# Redesigning a nanobody against a helix-turn-helix protein from *Alicyclobacillus*

## The starting design and its seat on the target

The target was a helix-turn-helix protein from *Alicyclobacillus*, possibly a single domain of it; proteins with this fold commonly bind DNA. The binder was a nanobody, numbered here sequentially along its chain and not by an antibody scheme. Everything said here about binding, structures and outcomes alike, was computed, and nothing was measured in a laboratory.

Target sequence: MNSVVERIEKLRASRGVMKRQISLVCGKDASWYSKILSGERRLNIDDLEKISEYFGVHPCYFFSSIVDE

Starting nanobody sequence: QVQLVESGGGLVQAGDSLTLSCAASGRTDDIGLYGWFRQHPGKEREFVASIFVSSGRTYYADSVKGRFTISRDDVKNMVYLQMNSLKPEDTAVYYCAALGRELWLGGTPNFDYWGQGTQVTVSS

In silico complex, binder last:
């Protein structure tokens, strides 16, 4: 099972994008995305929209269909 | 905590239009994203369209872009899918889905809430 954050991180790493860039795309300070990865902060849907726009994918790229469970 | 009920499905001919409705009830103020998915016979559910609650921005699968329109009535807690220029390939069970505004992302990457589905059949 892959969480939404894990799928974002896989895409970020595959594209060679710095973690701080994800934070800045969302209008946050540079350490914010690392706190999302650690579970210290929660990703919201507005942040997901900004991340999906940055990568040029629609937001459902980061979700499985209902069959994933 | 959120219930979704689809309606408006039916049997139509190719080229016809249909509007699907999704009534949302319960704790809908926590919802950040609504979507429509469909499941063809013997296939997995596939994404059709989504709408972000906060921005109103919409996204569509390539197969329906230009033909389908998702919209939302915030006051009535209704989500709509206007389907124009229907094709036999659009035959499927259509599901309304919703995702909470705050994602707790140690869990399964799926929409939180689903309706029971409404059948759309497009004859040639």
């Amino acid at each position: 099972m892959n969480s939404v954050v894990e799928r974002i991180e896989k895409l970020r790493a595959s594209r060679g994008v710095m973690k701080r860039q994800i934070s800045l795309v969302c209008g946050k300070d540079a350490s914010w995305y690392s706190k999302i990865l650690s579970g210290e902060r929660r990703l919201n849907i507005d942040d997901l929209e900004k991340i999906s726009e940055y990568f040029g994918v629609h937001p459902c790229y980061f979700f499985s269909s209902i069959v994933d469970e | 905590q959120v219930q979704l009920v689809e309606s408006g499905g039916g049997l139509v001919q190719a080229g016809d239009s249909l509007t699907l409705s999704c009534a949302a009830s319960g704790r809908t103020d926590d919802i950040g994203l609504y979507g429509w998915f469909r499941q063809h016979p013997g296939k997995e559910r596939e994404f059709v369209a989504s709408i972000f609650v906060s921005s109103g921005r919409t996204y569509y699968a390539d197969s329906v872009k230009g033909r389908f329109t998702i919209s939302r009535d915030d006051v009535k807690n209704m989500v709509y899918l206007q389907m124009n220029s229907l094709k036999p390939e659009d035959t499927a069970v259509y599901y309304c889905a919703a995702l909470g505004r705050e994602l707790w992302l140690g869990g399964t990457p799926n929409f939180d809430y689903w309706g029971q589905g409404t059948q759309v059949t497009v004859s040639s």

In the predicted complex, the nanobody covered three neighbouring parts of the target: its first few residues, the loop at Arg41 to Asn44 with the helix that follows, and the stretch from His58 to Ser64. CDR3 did most of the work. Binder Arg101 and Leu103 paired backbone to backbone with target Ile45 and Leu43, while Leu99, Leu105, Pro109 and Phe111 supplied greasy contacts. In CDR2, Phe52 lay against target Ile45, Glu49 and Pro59, and Arg57 formed salt bridges with target Glu49 and Glu53. Tyr59 covered target His58 and Pro59. Leu33 in CDR1 met target Ile45, and framework Phe47 reached target His58 and Cys60.

Each trial below was judged against the incumbent, the best design up to that point.

## L33I, F52N and G107Y

The first trial joined three mutations. Leu33 packed against target Ile45, Phe52 against target Ile45, Glu49 and Pro59, and Gly107 only grazed target Ser3.

Computed binding did not move appreciably, and the incumbent stayed. Ile33 kept the contact with target Ile45. Asn52 gave up Ile45 and Pro59 but hydrogen-bonded to target Glu49, and Tyr107 made only light contacts near the target's N-terminus. The new polar contact may have offset the lost greasy surface, though three simultaneous changes cannot be separated.

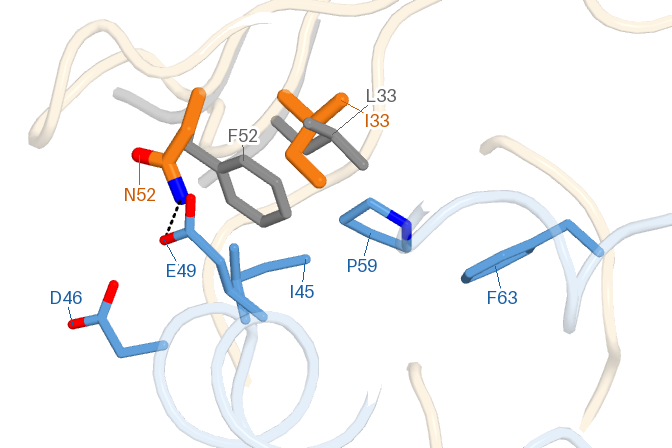
Close-up of F52N and L33I, with the old side chains in gray, the new ones in orange and target residues Ile45, Asp46, Glu49, Pro59 and Phe63 in blue. In every panel, a dashed line is a polar contact in that particular model; the text goes by what most predictions agree on, which may be fewer bonds.

## Y59M and P109I

Tyr59 sat on target His58 and Pro59. Pro109, late in CDR3, touched target Asn2, Ser3, Val4, Arg7 and Phe63, and its backbone hydrogen-bonded to Ser64.

The pair was predicted to be level with the incumbent, which was retained. Met59 covered the same two target residues. Ile109 held on to Ser3, Val4 and Phe63 and packed on Ser64, but the hydrogen bonds there were gone. One greasy side chain had largely stood in for another at both positions, which may be why little changed.

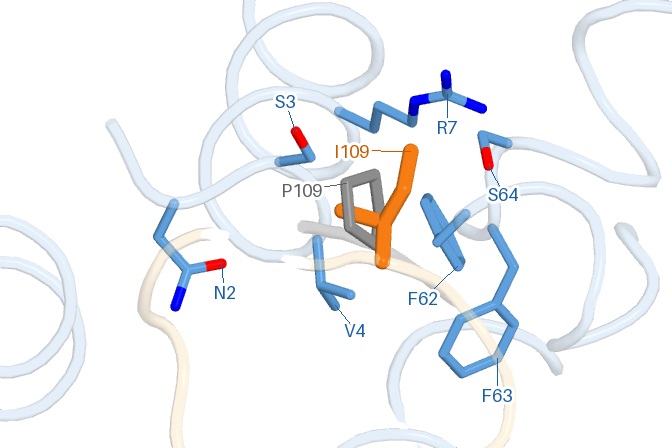
Close-up of P109I, showing target residues Asn2, Ser3, Val4, Arg7, Phe62, Phe63 and Ser64.

## G106P

Gly106, in CDR3, made only slight contact with target Ser3, and this single mutation replaced it with proline.

No clear predicted gain or loss followed, so glycine remained. Pro106 brushed target Asn2 instead. Nearby, Leu103 gained target Asn44, while Leu99 lost Ile45 and Pro109 lost Arg7. The residue touched little before or after, in keeping with the flat result.

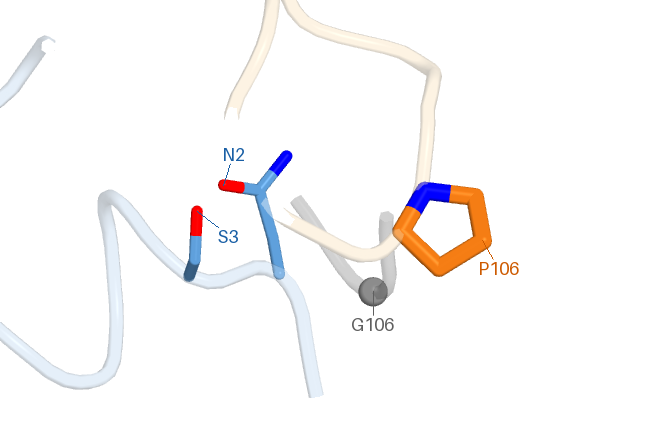
Close-up of G106P, showing target residues Asn2 and Ser3.

## F52K and T108L

Phe52 was changed again, this time to lysine, from its place over target Ile45, Glu49 and Pro59. Thr108, which had no lasting contact with the target, became leucine.

The double mutant was predicted to diminish binding and was dropped. The model could not place it on the target with confidence, so no new contacts can be described. Exchanging an aromatic ring for a charged chain beside Ile45 and Pro59 may have hurt, but T108L could equally have contributed.

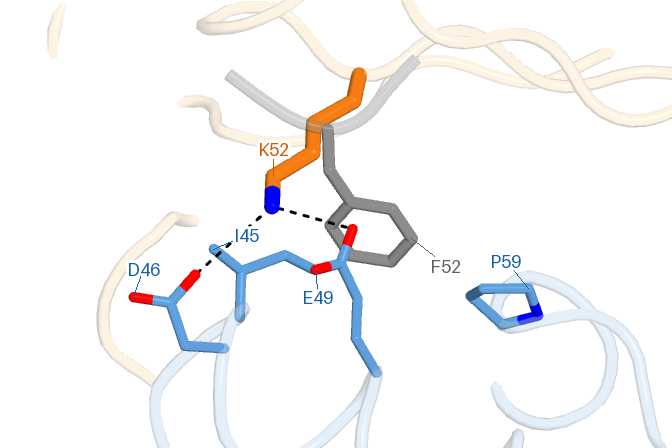
Close-up of F52K, showing target residues Ile45, Asp46, Glu49 and Pro59.

## R101Y

Arg101 lay in the middle of CDR3. Its backbone paired with that of target Ile45, and it packed on the same residue. The mutation put tyrosine there.

Computed binding went up, and R101Y was carried forward into a new incumbent. The backbone pairing survived. Tyr101 also hydrogen-bonded to target Asn44 and Asp46 and packed across Asn44, Ile45 and Asp46, while neighbouring Leu103 gained Ile45. A side chain with both a ring and a polar hydroxyl may suit this mixed patch.

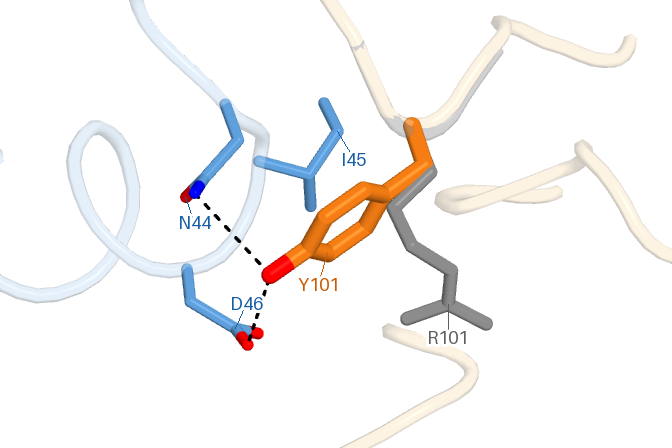
Close-up of R101Y, showing target residues Asn44, Ile45 and Asp46.

## E102N

Glu102, next to the new tyrosine, packed on target Arg42 and formed a salt bridge with it. Asparagine removed the negative charge.

The change was predicted to be neutral, and Glu102 stayed. Asn102 only skimmed target Leu43 and Asn44. Losing an ion pair without a visible penalty suggests that this one, perhaps exposed to water, was worth little in the prediction.

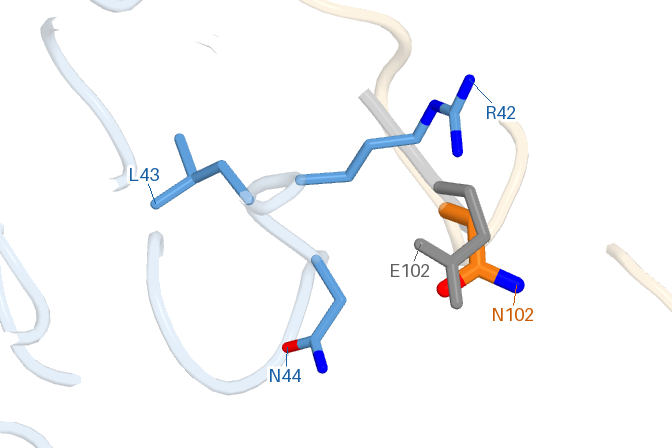
Close-up of E102N, showing target residues Arg42, Leu43 and Asn44.

## S54R, W104S and P109S

This trial combined three mutations. Ser54 in CDR2 barely reached target Asp46. Trp104 in CDR3 lay on target Arg42. Pro109 now packed on target Met1, Arg7 and Phe63 and kept its backbone pairing with Ser64.

Together they gave a predicted gain, and all three entered the incumbent. Arg54 formed a salt bridge with target Asp46, an understandable match of opposite charges. The backbone of Ser104 hydrogen-bonded to target Asn2, and the side chain of Ser109 hydrogen-bonded to Ser64 while the residue still packed on Val4 and Phe63. Which of the three mattered most cannot be told.

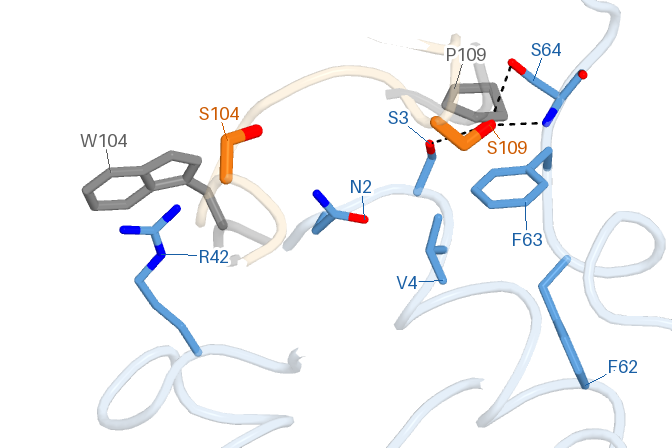
Close-up of P109S and W104S, showing target residues Asn2, Ser3, Val4, Arg42, Phe62, Phe63 and Ser64.

## Y101K

Position 101 was revisited. Tyr101 hydrogen-bonded to target Asn44 and Asp46, packed on both and on Ile45, and paired with Ile45 through its backbone. Lysine was tried in its place.

The two versions were computed to bind about equally well, and tyrosine was kept. Lys101 retained the backbone pairing and the packing on target Ile45 but lost the contacts with Asn44 and Asp46. Those contacts therefore cannot be assumed to explain the earlier gain from R101Y.

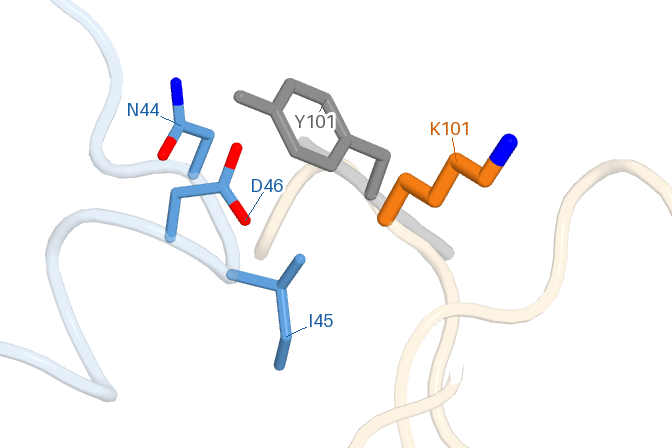
Close-up of Y101K, showing target residues Asn44, Ile45 and Asp46.

## G100R

Gly100, at the near end of the same loop, made only faint contact with target Ile45. The mutation to arginine was tested alone.

It was predicted to boost binding, and G100R joined the incumbent. Arg100 itself still hardly met Ile45. Elsewhere, framework Phe37 gained target Cys60, and Leu103 exchanged Val4 and a backbone hydrogen bond to Arg42 for Asn44 and Leu48. These contacts do not explain the gain.

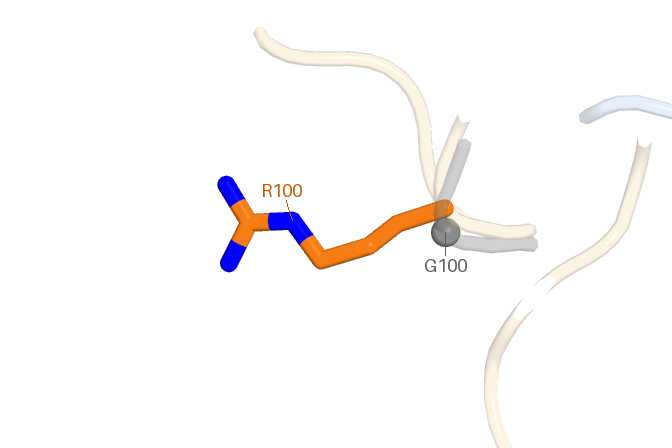
Close-up of G100R, where no target residue is close enough to be drawn.

## E102N, repeated

E102N returned on the altered incumbent. Here Glu102 had only light contact with target Arg42, Leu43 and Asn44.

Again the prediction showed no meaningful difference, and glutamate remained. This time Asn102 packed on target Arg42 and hydrogen-bonded to it through its backbone, as did Leu103. Those additions evidently carried little weight in the computed result.

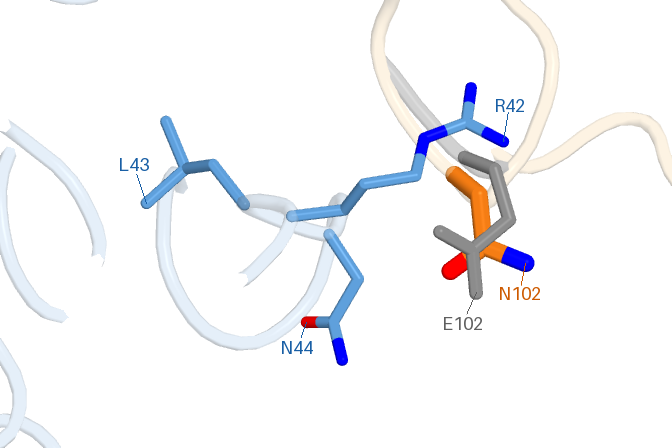
Close-up of E102N in the repeated trial, showing target residues Arg42, Leu43 and Asn44.

## E102N with G106E

The same asparagine was then paired with G106E. Glu102 still touched target Arg42, Leu43 and Asn44 lightly, and Gly106 grazed Ser3.

Computed binding held steady, so neither mutation was adopted. Asn102 met the same three target residues just as lightly, and Glu106 had no lasting contact. With so little altered at the interface, a flat result is unsurprising.

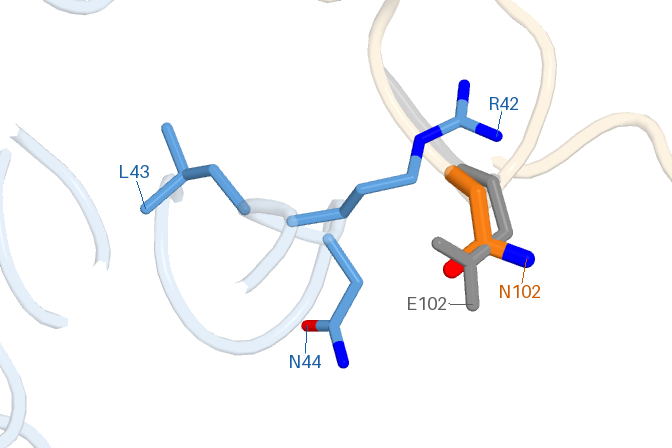
Close-up of E102N from the pair with G106E, showing target residues Arg42, Leu43 and Asn44.

## L99P and T108S

Leu99, at the start of CDR3, packed on target Ile45 and Phe63. Thr108, near the loop's far end, lightly touched Ser3 and Val4. Proline and serine replaced them.

A predicted gain followed, and both mutations were carried forward. Pro99 kept the contacts with Ile45 and Phe63, and Ser108 retained only a faint one with Ser3. Several neighbouring contacts disappeared, including Phe37 on target Cys60. The interface offers no clear reason for the improvement, nor does it show which mutation was responsible.

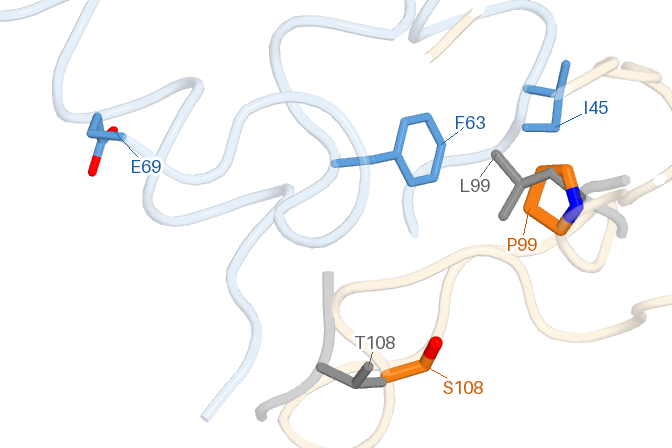
Close-up of L99P and T108S, showing target residues Ile45, Phe63 and Glu69.

## L33I

Leu33, in CDR1, still packed on target Ile45. Its change to isoleucine was now tested on its own.

Predicted binding was essentially unaltered, and leucine stayed. Ile33 made the same contact, although Pro99 and Leu103 lost theirs with Ile45 and Ser109 lost its backbone pairing with Ser64. Leucine and isoleucine are alike in size and greasiness, which probably accounts for the tie.

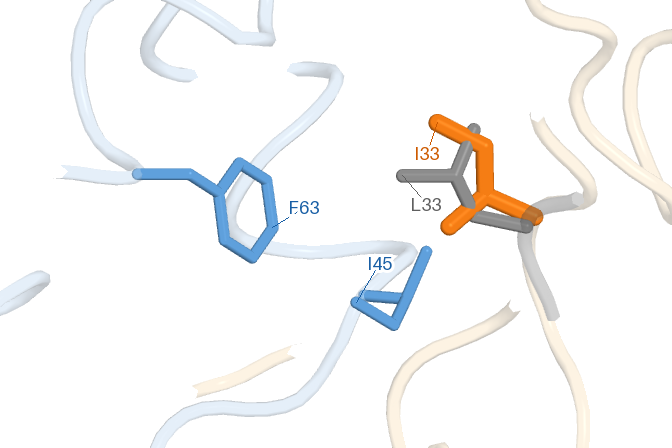
Close-up of L33I, showing target residues Ile45 and Phe63.

## E102N, once more

On the newest incumbent, Glu102 again had only passing contact with target Arg42, Leu43 and Asn44, and asparagine was tried there.

The outcome was another predicted tie, and Glu102 was kept. Asn102 skimmed Leu43 and Asn44. Around it, Leu33 and Asn110 gained target Phe63, while Ser109 lost its hydrogen bonds with Ser64. The side chain at 102 had little hold on the target in either form.

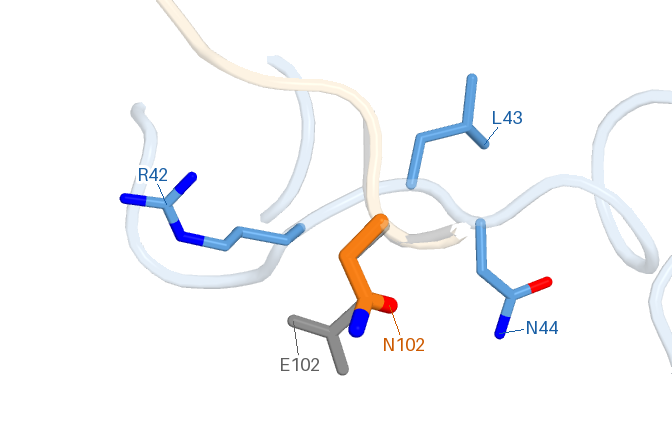
Close-up of E102N on the newest incumbent, showing target residues Arg42, Leu43 and Asn44.

## E102H and G106E

Histidine was placed at 102 alongside glutamate at 106. Glu102 had the same light contacts as before, and Gly106 brushed target Met1 and Asn2.

This pair was predicted to bind better than the incumbent and replaced it. His102 packed on target Arg42, perhaps because its ring offers a flat surface to the arginine chain. Glu106 touched Asn2 only slightly. Elsewhere, Arg57 regained its salt bridge with target Glu49, and the side chain of Ser104 hydrogen-bonded to Asn2. The two mutations were not tested apart on this background.

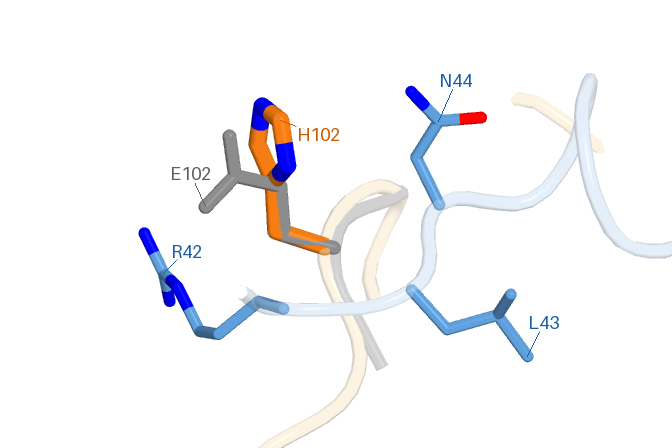
Close-up of E102H, showing target residues Arg42, Leu43 and Asn44.

## R57K and Y101Q

Arg57, in CDR2, formed salt bridges with target Glu49 and Glu53. Tyr101 packed on Asn44, Ile45 and Asp46, hydrogen-bonded to Asp46 and paired with the backbone of Ile45. Lysine and glutamine took their places.

Computed binding went down, and both were rejected. Lys57 kept only the salt bridge with Glu53. Gln101 retained its backbone pairing and Ile45 but lost Asn44 and Asp46, while Ser104 lost its hydrogen bonds to Asn2. The weaker charge pairing at 57 is a plausible cause, but the two mutations cannot be separated.

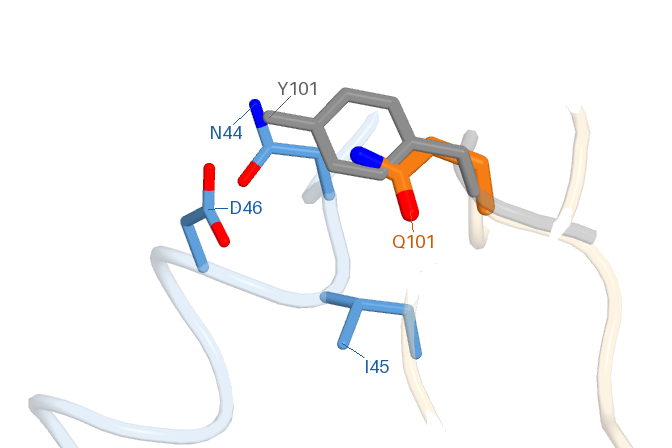
Close-up of Y101Q, showing target residues Asn44, Ile45 and Asp46.

## The final design

The best design was therefore the one carrying R101Y, S54R, W104S, P109S, G100R, L99P, T108S, E102H and G106E. It was predicted to bind far better than the starting nanobody, and its modelled interface was confident.

Final nanobody sequence: QVQLVESGGGLVQAGDSLTLSCAASGRTDDIGLYGWFRQHPGKEREFVASIFVRSGRTYYADSVKGRFTISRDDVKNMVYLQMNSLKPEDTAVYYCAAPRYHLSLEGSSNFDYWGQGTQVTVSS

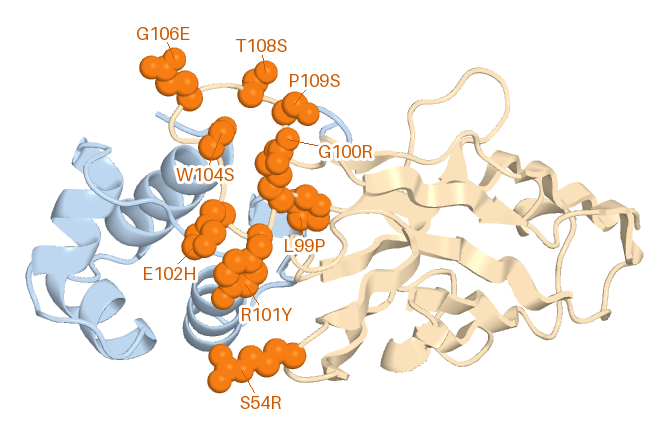
The whole final complex, with the target in pale blue, the binder in pale orange and the side chains that differ from the start as orange spheres.

## What this target wants from a binder

The predictions favor a CDR3 that runs along the target's Leu43 to Ile45 segment and pairs with it through the backbone at binder positions 101 and 103. At 101, tyrosine was favored over arginine, but lysine matched it, so an aromatic ring is not a proven need. At 102, asparagine never improved on glutamate; histidine looked better, though only together with G106E.

CDR2 faces acidic residues, and positive charge suits it. Arginine at 57 can reach both target Glu49 and Glu53, and arginine at 54 can pair with Asp46, although the evidence for each comes from combined mutations. Position 52 lies over Ile45 and Pro59, where phenylalanine was kept. Lysine there is best avoided, with the caution that it was tried only beside T108L; asparagine was tolerated in a combination.

Position 33 needs a mid-sized greasy side chain, and leucine and isoleucine serve equally. Near the target's N-terminus and Ser64, small polar residues at 104 and 109 accompanied a predicted gain, but as part of a trio. Arginine at 100 helped on its own, and proline at 99 with serine at 108 helped as a pair, for reasons the contacts do not reveal. A new contact is thus no guarantee of a better prediction, and mutations that arrived together should be tested apart before any one is trusted.